The target was the copper-sensing transcriptional repressor CsoR from Bacillota.

Target sequence: MHQCEVRHKKRTADEQKKLVTRLKRIEGQVRGIQKMVEDDLYCPDILVQVSAVTSALNSFNKELLACHIRDCVATDIRQGKDESIDELVTVLQKLMK

Starting antibody Fv, numbered sequentially along each chain: VH: QVQLQESGPGLVQPSQSLSITCTVSGFDIDWAYMHWVRQSPGKGLEWLGVIWLRGDADYNAAFISRLSISKDNSKSQVFFKMNSLQTNDTAIYFCVRGDGLTYAFDYWGQGTLVTVSA VL: DVLMTQTPLSLPVSLGDQASISCRSSQTIDEDDNDNTLEWYLQKPGQSPKLLIYKISNRASGVPDRFSGSGSGTDFTLKISRVEAADLGVYYCFQIDVEEYTFGGGTKLEIK

Structure prediction before any mutation:
């Protein structure tokens, strides 16, 4: 269970656009995979594209995580809120499974 | 077979608006990114903008105040509108398909020449 | 703004020669991330540009293996191992970034 109430992060317009653009591109990759399946293309070729989407999602996750660590976790630690480290560890363990 | 064809006015007066229609066949624009690119003697190739799968658009920052891109999936058409044209907007305007898997510009229209002259 | 600088502006060759075209980006391009990439296009006279290379080094469908792309960081190269008449035209590099898409100025490959 997350320990923070009402969890928002205000991003600059540029940060928001970069994150959303990454997701718009991933959406197109998934649609491309859907098209490959509908066209009965060779399964290994489809699997290569699924791997590319997974890598793109991992890159997006890395960016979000880096921002969270720099902005939220560091601030919480300076205020003596060590629970943010435990929460971060829990999230990382879930992402690794 | 994939085809893209631009239809535009040819000649435009300064300060007027430009409208170009791209008609596509051989694919469904619900499944592709559509881009606009222009080519001029002074500036070469310039990317102008993209319309994403859901119909929202992003634009080159230099053009965002006067450029609008939209589409009608049922007609297989993409629309380009640019306001306040000046003589340096004279160029060949291309409709371009962006591949969803690689992001590459894999199919280009033939282009339509737009001349801005008093 | 990302700037893409191509050299040379014009490259005269004899048929059968190797040709090498350079593209320099004002920002780093990292092929291991989904942030940006680099492509090469050929525009033959009177035609629209056609894709040659995507993601720095991958040949598009139907592109002969005498074309190769390479590079990292800010410096990228397109090589043609044996120039044929069909290879003549203007070559453009193109970078794709999350917010910005930029073409190089072009390199004209022409007969001596």
């Amino acid at each position: 269970m997350h320990q923070c109430e009402v969890r928002h992060k205000k991003r600059t317009a540029d940060e928001q656009k970069k994150l959303v653009t990454r997701l718009k591109r991933i959406e197109g990759q998934v649609r491309g995979i859907q098209k490959m399946v509908e066209d009965d293309l060779y399964c290994p070729d489809i699997l290569v594209q699924v791997s590319a989407v997974t890598s793109a999602l991992n890159s997006f996750n890395k960016e979000l995580l880096a921002c969270h660590i720099r902005d939220c976790v560091a601030t919480d630690i300076r205020q003596g809120k060590d629970e943010s480290i435990d929460e971060l560890v829990t999230v990382l363990q879930k992402l690794m499974k | 077979q994939v085809q893209l064809q631009e239809s535009g006015p040819g000649l435009v007066q300064p300060s007027q608006s430009l409208s170009i229609t791209c008609t596509v066949s051989g694919f469904d624009i619900d499944w592709a990114y559509m881009h606009w690119v222009r080519q001029s003697p002074g500036k070469g190739l310039e990317w102008l903008g993209v319309i994403w799968l859901r119909g929202d658009a992003d634009y080159n920052a230099a053009f965002i105040s006067r450029l609008s891109i939209s589409k009608d999936n049922s007609k297989s058409q993409v629309f380009f509108k640019m306001n306040s044209l000046q003589t340096n907007d004279t160029a060949i305007y291309f409709c371009v398909r962006g591949d969803g898997l690689t992001y590459a510009f894999d199919y280009w229209g033939q282009g339509t020449l737009v001349t801005v002259s008093a | 703004d990302v700037l893409m600088t191509q050299t040379p502006l014009s490259l005269p060759v004899s048929l059968g020669d190797q040709a090498s075209i350079s593209c320099r980006s004002s920002q780093t391009i990292d092929e291991d991330d989904n942030d940006n990439t680099l492509e090469w296009y050929l525009q033959k006279p009177g035609q629209s540009p056609k894709l040659l290379i995507y993601k720095i080094s991958n040949r598009a469908s139907g592109v002969p293996d005498r074309f190769s792309g390479s590079g990292s960081g800010t410096d990228f190269t397109l090589k043609i191992s044996r120039v044929e008449a069909a290879d003549l035209g203007v070559y453009y590099c193109f970078q794709i970034d999350v917010e910005e898409y930029t073409f190089g100025g072009g390199t004209k490959l022409e007969i001596k």

All structures and binding effects described here were computed, not measured.

## Trial 1: heavy L101F and Y103F

Heavy Leu101 lay against target Gln29, Gly32, Met36 and Gln49, while heavy Tyr103 touched target Arg25 and hydrogen-bonded to Gln29. With both swaps in place, the binder was predicted to bind about as before, so the starting design remained the reference, the best design so far. Heavy Phe101 added target Ile33, and heavy Phe103 kept its packing without the hydrogen bond. The swaps may have been neutral or offset each other.

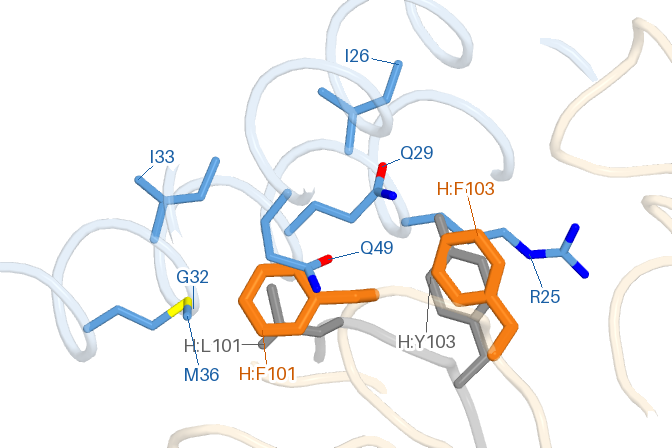
Heavy L101F and Y103F near target Arg25, Gln29, Ile33 and Met36, with old side chains gray, new ones orange and target residues blue. In every panel, a dashed line is a polar contact in that particular model; the text follows the consensus of the predictions, so the two can differ.

## Trial 2: heavy Y33F and Y103F

Y103F was now paired with a swap of heavy Tyr33, which hydrogen-bonded to the target backbone at Lys24, Arg25 and Gly28. In this variant, predicted binding was stronger, and it became the reference. Heavy Phe33 rested on target Arg25 and Gly28, and heavy Phe103 on target Arg25 and Gln29. Burying the hydroxyls may have cost more than their hydrogen bonds repaid, though neither swap was tested alone.

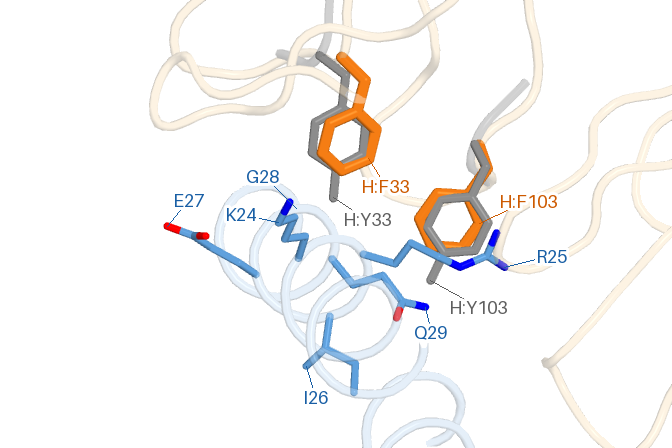
Heavy Y33F and Y103F near target Lys24, Arg25, Gly28 and Gln29.

## Trial 3: heavy R54T

Heavy Arg54 formed a salt bridge with target Glu27. Relative to the reference, R54T lowered predicted affinity and was dropped. The short, uncharged threonine hardly reached the glutamate, which probably explained the loss.

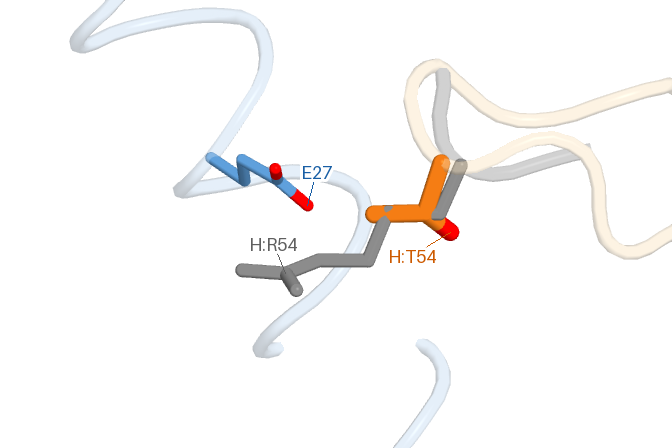
Heavy R54T near target Glu27.

## Trial 4: heavy D58S and L101T

Heavy Asp58 paired with target Lys17 and Lys24, and heavy Leu101 covered the patch around target Met36. After both swaps, computed affinity held, and the reference stayed. Serine lost both salt bridges, while threonine kept only target Gln49, now with a hydrogen bond. New contacts, including light Asp33 pairing with target Arg22, may have compensated.

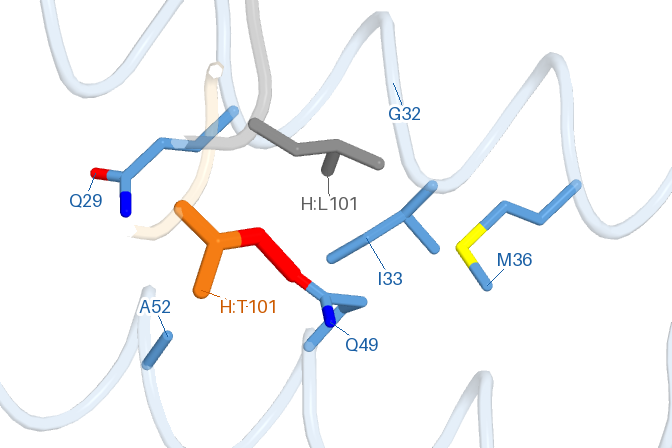
Heavy L101T near target Gln29, Met36 and Gln49.

## Trial 5: heavy L53F

Heavy Leu53 touched target Glu27. L53F was expected to leave affinity intact and was not kept. The ring also reached target Gly28 and Arg31, but heavy Arg54 lost its salt bridge, suggesting an even trade.

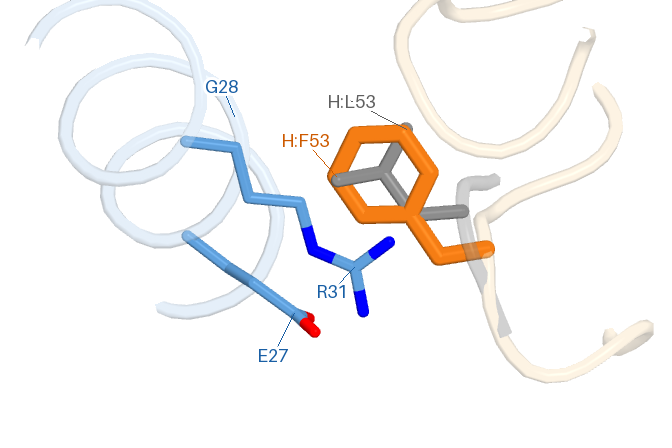
Heavy L53F near target Glu27, Gly28 and Arg31.

## Trial 6: heavy D56W and L101S

Heavy Asp56 paired with target Lys24, and heavy Leu101 spanned target Gln29, Gly32, Met36 and Gln49. Once both were swapped, the binder was predicted to bind far more loosely, and the pair was dropped. No reliable bound structure emerged, so lost charge, added bulk and lost packing were only possible causes.

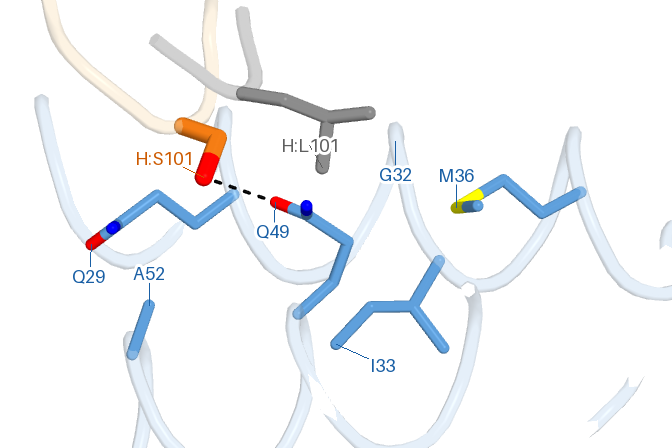
Heavy L101S near target Gln29, Gly32, Met36 and Gln49.

## Trial 7: light E99Q

Light Glu99 lay along target Lys17 and Lys18, hydrogen-bonding to the latter's backbone. In the E99Q variant, modelled binding was about as strong as in the reference, which stayed. Glutamine kept only the contact with target Lys17, suggesting that the negative charge was dispensable.

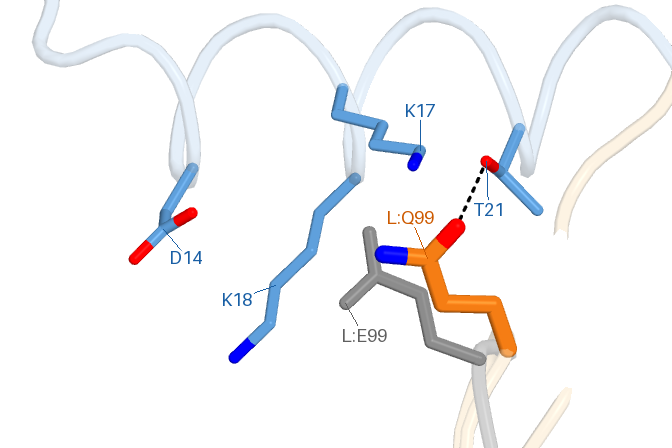
Light E99Q near target Asp14, Lys17 and Lys18.

## Trial 8: light D35S and Y101V

Light Asp35 formed a salt bridge with target Arg22, while light Tyr101 grazed target Arg25. The swaps left predicted affinity at baseline and were not kept. Serine made only faint contacts and valine no lasting ones, so the contacts did not explain why the salt bridge could be spared.

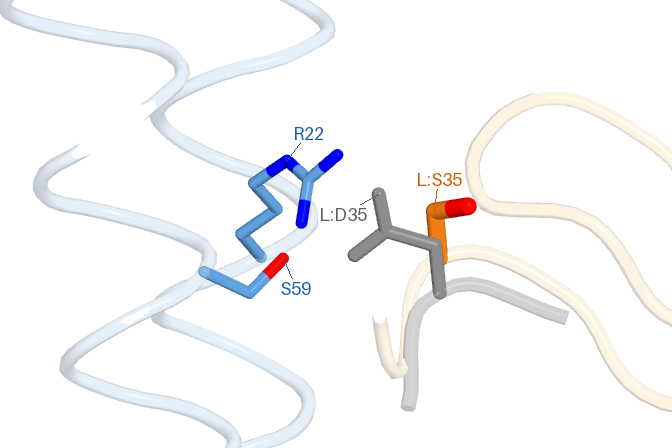
Light D35S near target Arg22 and Ser59.

## Trial 9: heavy F33M

Heavy Phe33 rested on target Arg25 and Gly28. With F33M, computed affinity held, and phenylalanine stayed. Methionine kept only the glycine contact, so a flexible nonpolar side chain apparently could stand in for the ring.

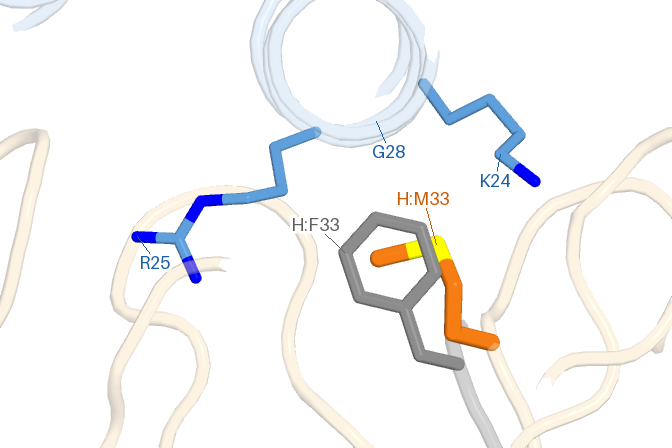
Heavy F33M near target Lys24, Arg25 and Gly28.

## Trial 10: light N34K

Light Asn34 touched target Ala56. N34K was expected to leave affinity unchanged and was set aside. Lysine merely brushed target Ser59, suggesting that the asparagine's contact had contributed little.

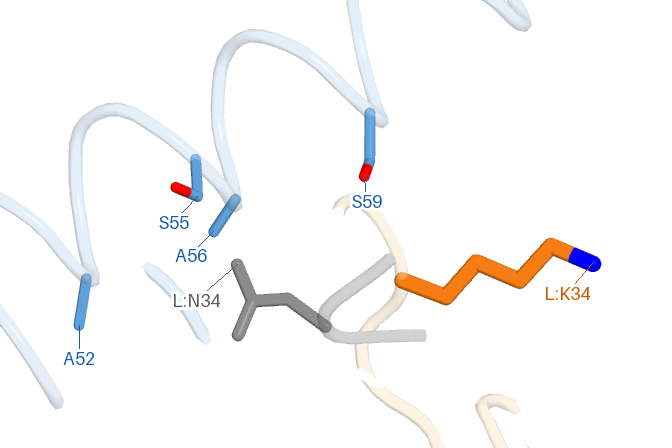
Light N34K near target Ala56 and Ser59.

## Trial 11: heavy F103L

Heavy Phe103 lay against target Arg25 and Gln29. With F103L in place, the binder was predicted to bind as before, and the reference stayed. Leucine lost the glutamine contact but perhaps retained enough bulk against the arginine.

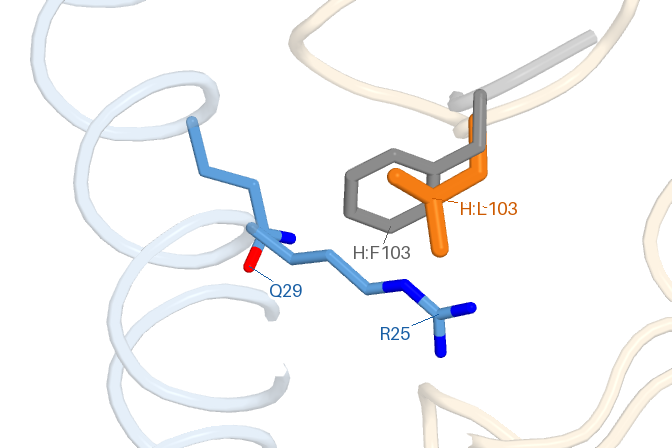
Heavy F103L near target Arg25 and Gln29.

## Trial 12: light N34P and E99W

Light Asn34 touched target Ala56, and light Glu99 touched target Lys17 and Lys18. In the double variant, predicted binding was stronger, making it the new reference. Proline met target Arg22 and Ser59, tryptophan covered target Asp14, Lys17 and Lys18, and light Asp33 gained salt bridges to target Lys18 and Arg22. Proline may have steadied its loop while the indole ring covered the lysines' hydrocarbon stems, but the two contributions could not be separated.

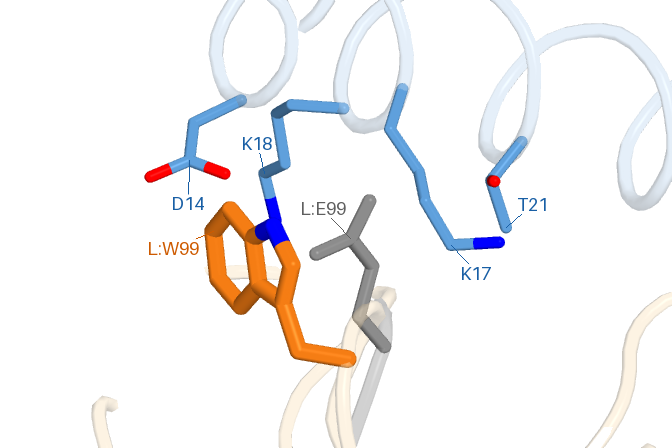
Light E99W near target Asp14, Lys17 and Lys18.

## Trial 13: heavy W52E

Heavy Trp52 spread across target Thr21, Lys24 and Arg25. Against the reference, W52E sharply lowered predicted affinity and was dropped. Glutamate contacted only target Lys24, gaining a salt bridge as heavy Asp58 lost its own to that lysine. Another acid there probably could not replace broad aromatic packing.

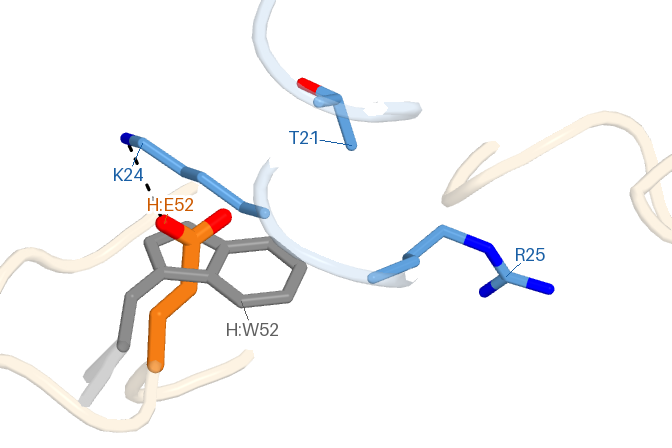
Heavy W52E near target Thr21, Lys24 and Arg25.

## Trial 14: heavy D30F and light D35W

Heavy Asp30 made a backbone hydrogen bond to target Arg31, and light Asp35 now paired with target Lys18, Arg22 and Arg25. As a result of the swaps, computed affinity fell steeply, and neither was kept. The complex could not be modelled with confidence. Replacing an acid with a bulky ring amid positive charges was a plausible cause, though either swap could have been responsible.

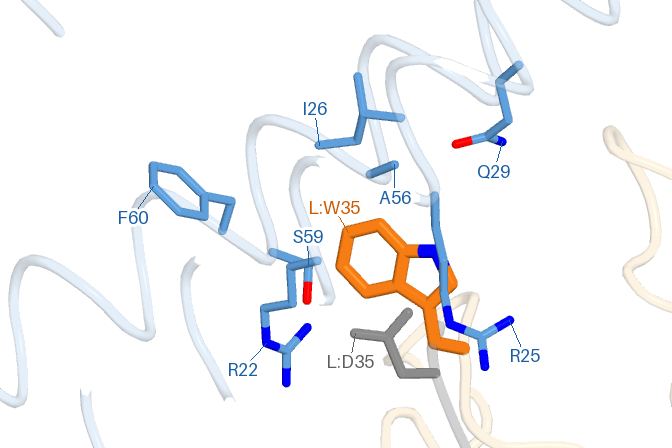
Light D35W near target Arg22, Arg25 and Ser59.

## Trial 15: heavy F103V

Heavy Phe103 still contacted target Arg25 and Gln29. F103V was expected to lower affinity and was discarded. Valine touched only the arginine, and heavy Gly100 lost its backbone hydrogen bond with target Gln29. Since leucine had been tolerated, the shorter, beta-branched valine may have supported the loop less well.

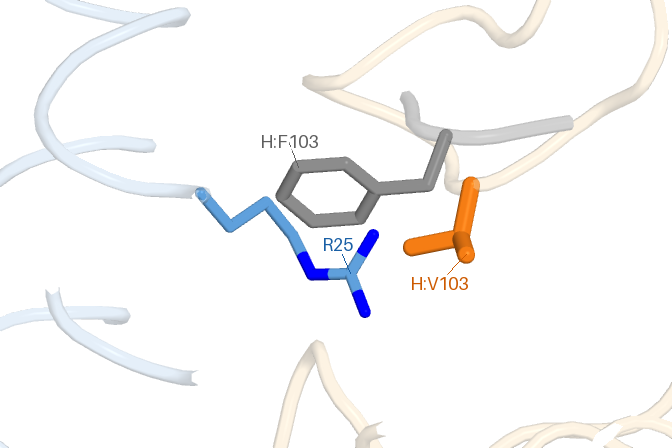
Heavy F103V near target Arg25, with the old binder laid onto the new pose.

## Trial 16: heavy F33W and L53Y

Heavy Phe33 sat on target Arg25 and Gly28, and heavy Leu53 on target Glu27 and Arg31. Once both were enlarged, the binder was predicted to bind much more loosely, and the reference stayed. Both rings kept those contacts and tyrosine added target Gly28, but heavy Gly100 lost its hydrogen bond and light Asp33 a salt bridge. Two larger rings crowding one glycine may have shifted the binder.

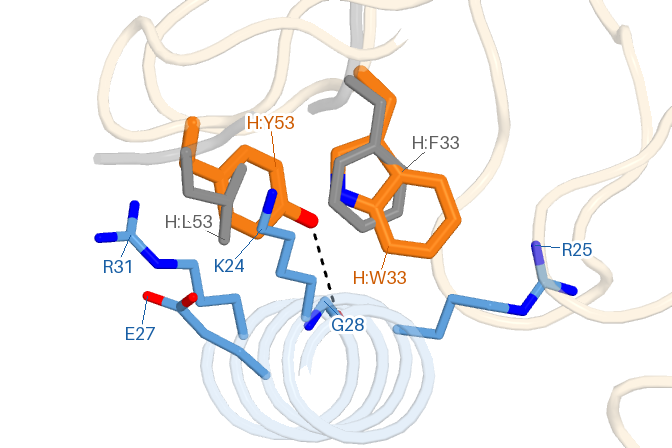
Heavy F33W and L53Y near target Arg25, Glu27, Gly28 and Arg31.

## Trial 17: heavy G100L

Heavy Gly100 offered only a backbone hydrogen bond with target Gln29. In the G100L variant, modelled binding was stronger, and it became the reference. Leucine kept that bond and added packing against target Gly28, Arg31 and Gly32, although heavy Phe33 lost contact with target Arg25. The new side chain probably filled the hollow left by the two helical glycines.

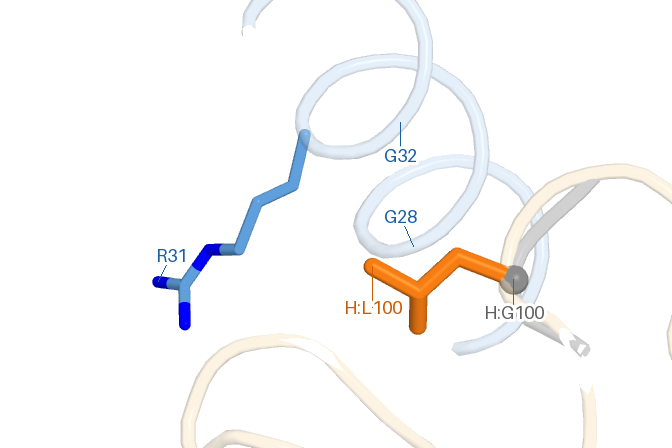
Heavy G100L near target Gly28, Arg31 and Gly32.

## The final design and its interface

The best design carried heavy Y33F, G100L and Y103F with light N34P and E99W. It was predicted to bind far better than the start, with moderate confidence in the modelled interface.

Final sequence: VH: QVQLQESGPGLVQPSQSLSITCTVSGFDIDWAFMHWVRQSPGKGLEWLGVIWLRGDADYNAAFISRLSISKDNSKSQVFFKMNSLQTNDTAIYFCVRGDLLTFAFDYWGQGTLVTVSA VL: DVLMTQTPLSLPVSLGDQASISCRSSQTIDEDDPDNTLEWYLQKPGQSPKLLIYKISNRASGVPDRFSGSGSGTDFTLKISRVEAADLGVYYCFQIDVWEYTFGGGTKLEIK

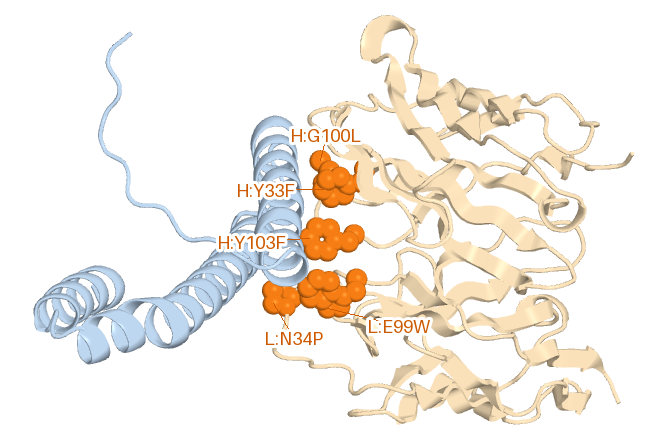
The final complex, with the target pale blue, the binder pale orange and side chains that differ from the start as orange spheres.

The predictions favored nonpolar cover along the target helix from Asp14 to Met36. On the heavy chain, that meant Trp52 across target Thr21, Lys24 and Arg25, Leu100 over target Gly28 and Gly32, phenylalanine or methionine at position 33, and phenylalanine or leucine at 103. On the light chain, Pro34 and Trp99 were favored as a pair.

Acids bordered this packing, with heavy Asp56 and Asp58 facing target Lys24, and light Asp33 and Asp35 facing target Arg22. Not every salt bridge seemed essential, since variants with serine at heavy 58 or light 35 held their ground. Arginine was favored over threonine at heavy 54, although its salt bridge was absent from the final model.

The predictions argued against trading heavy Trp52 for an acid, shrinking heavy 103 to valine, or enlarging heavy 33 and 53 together. They also disfavored both pairs of swaps that put tryptophan in place of a salt-bridging aspartate.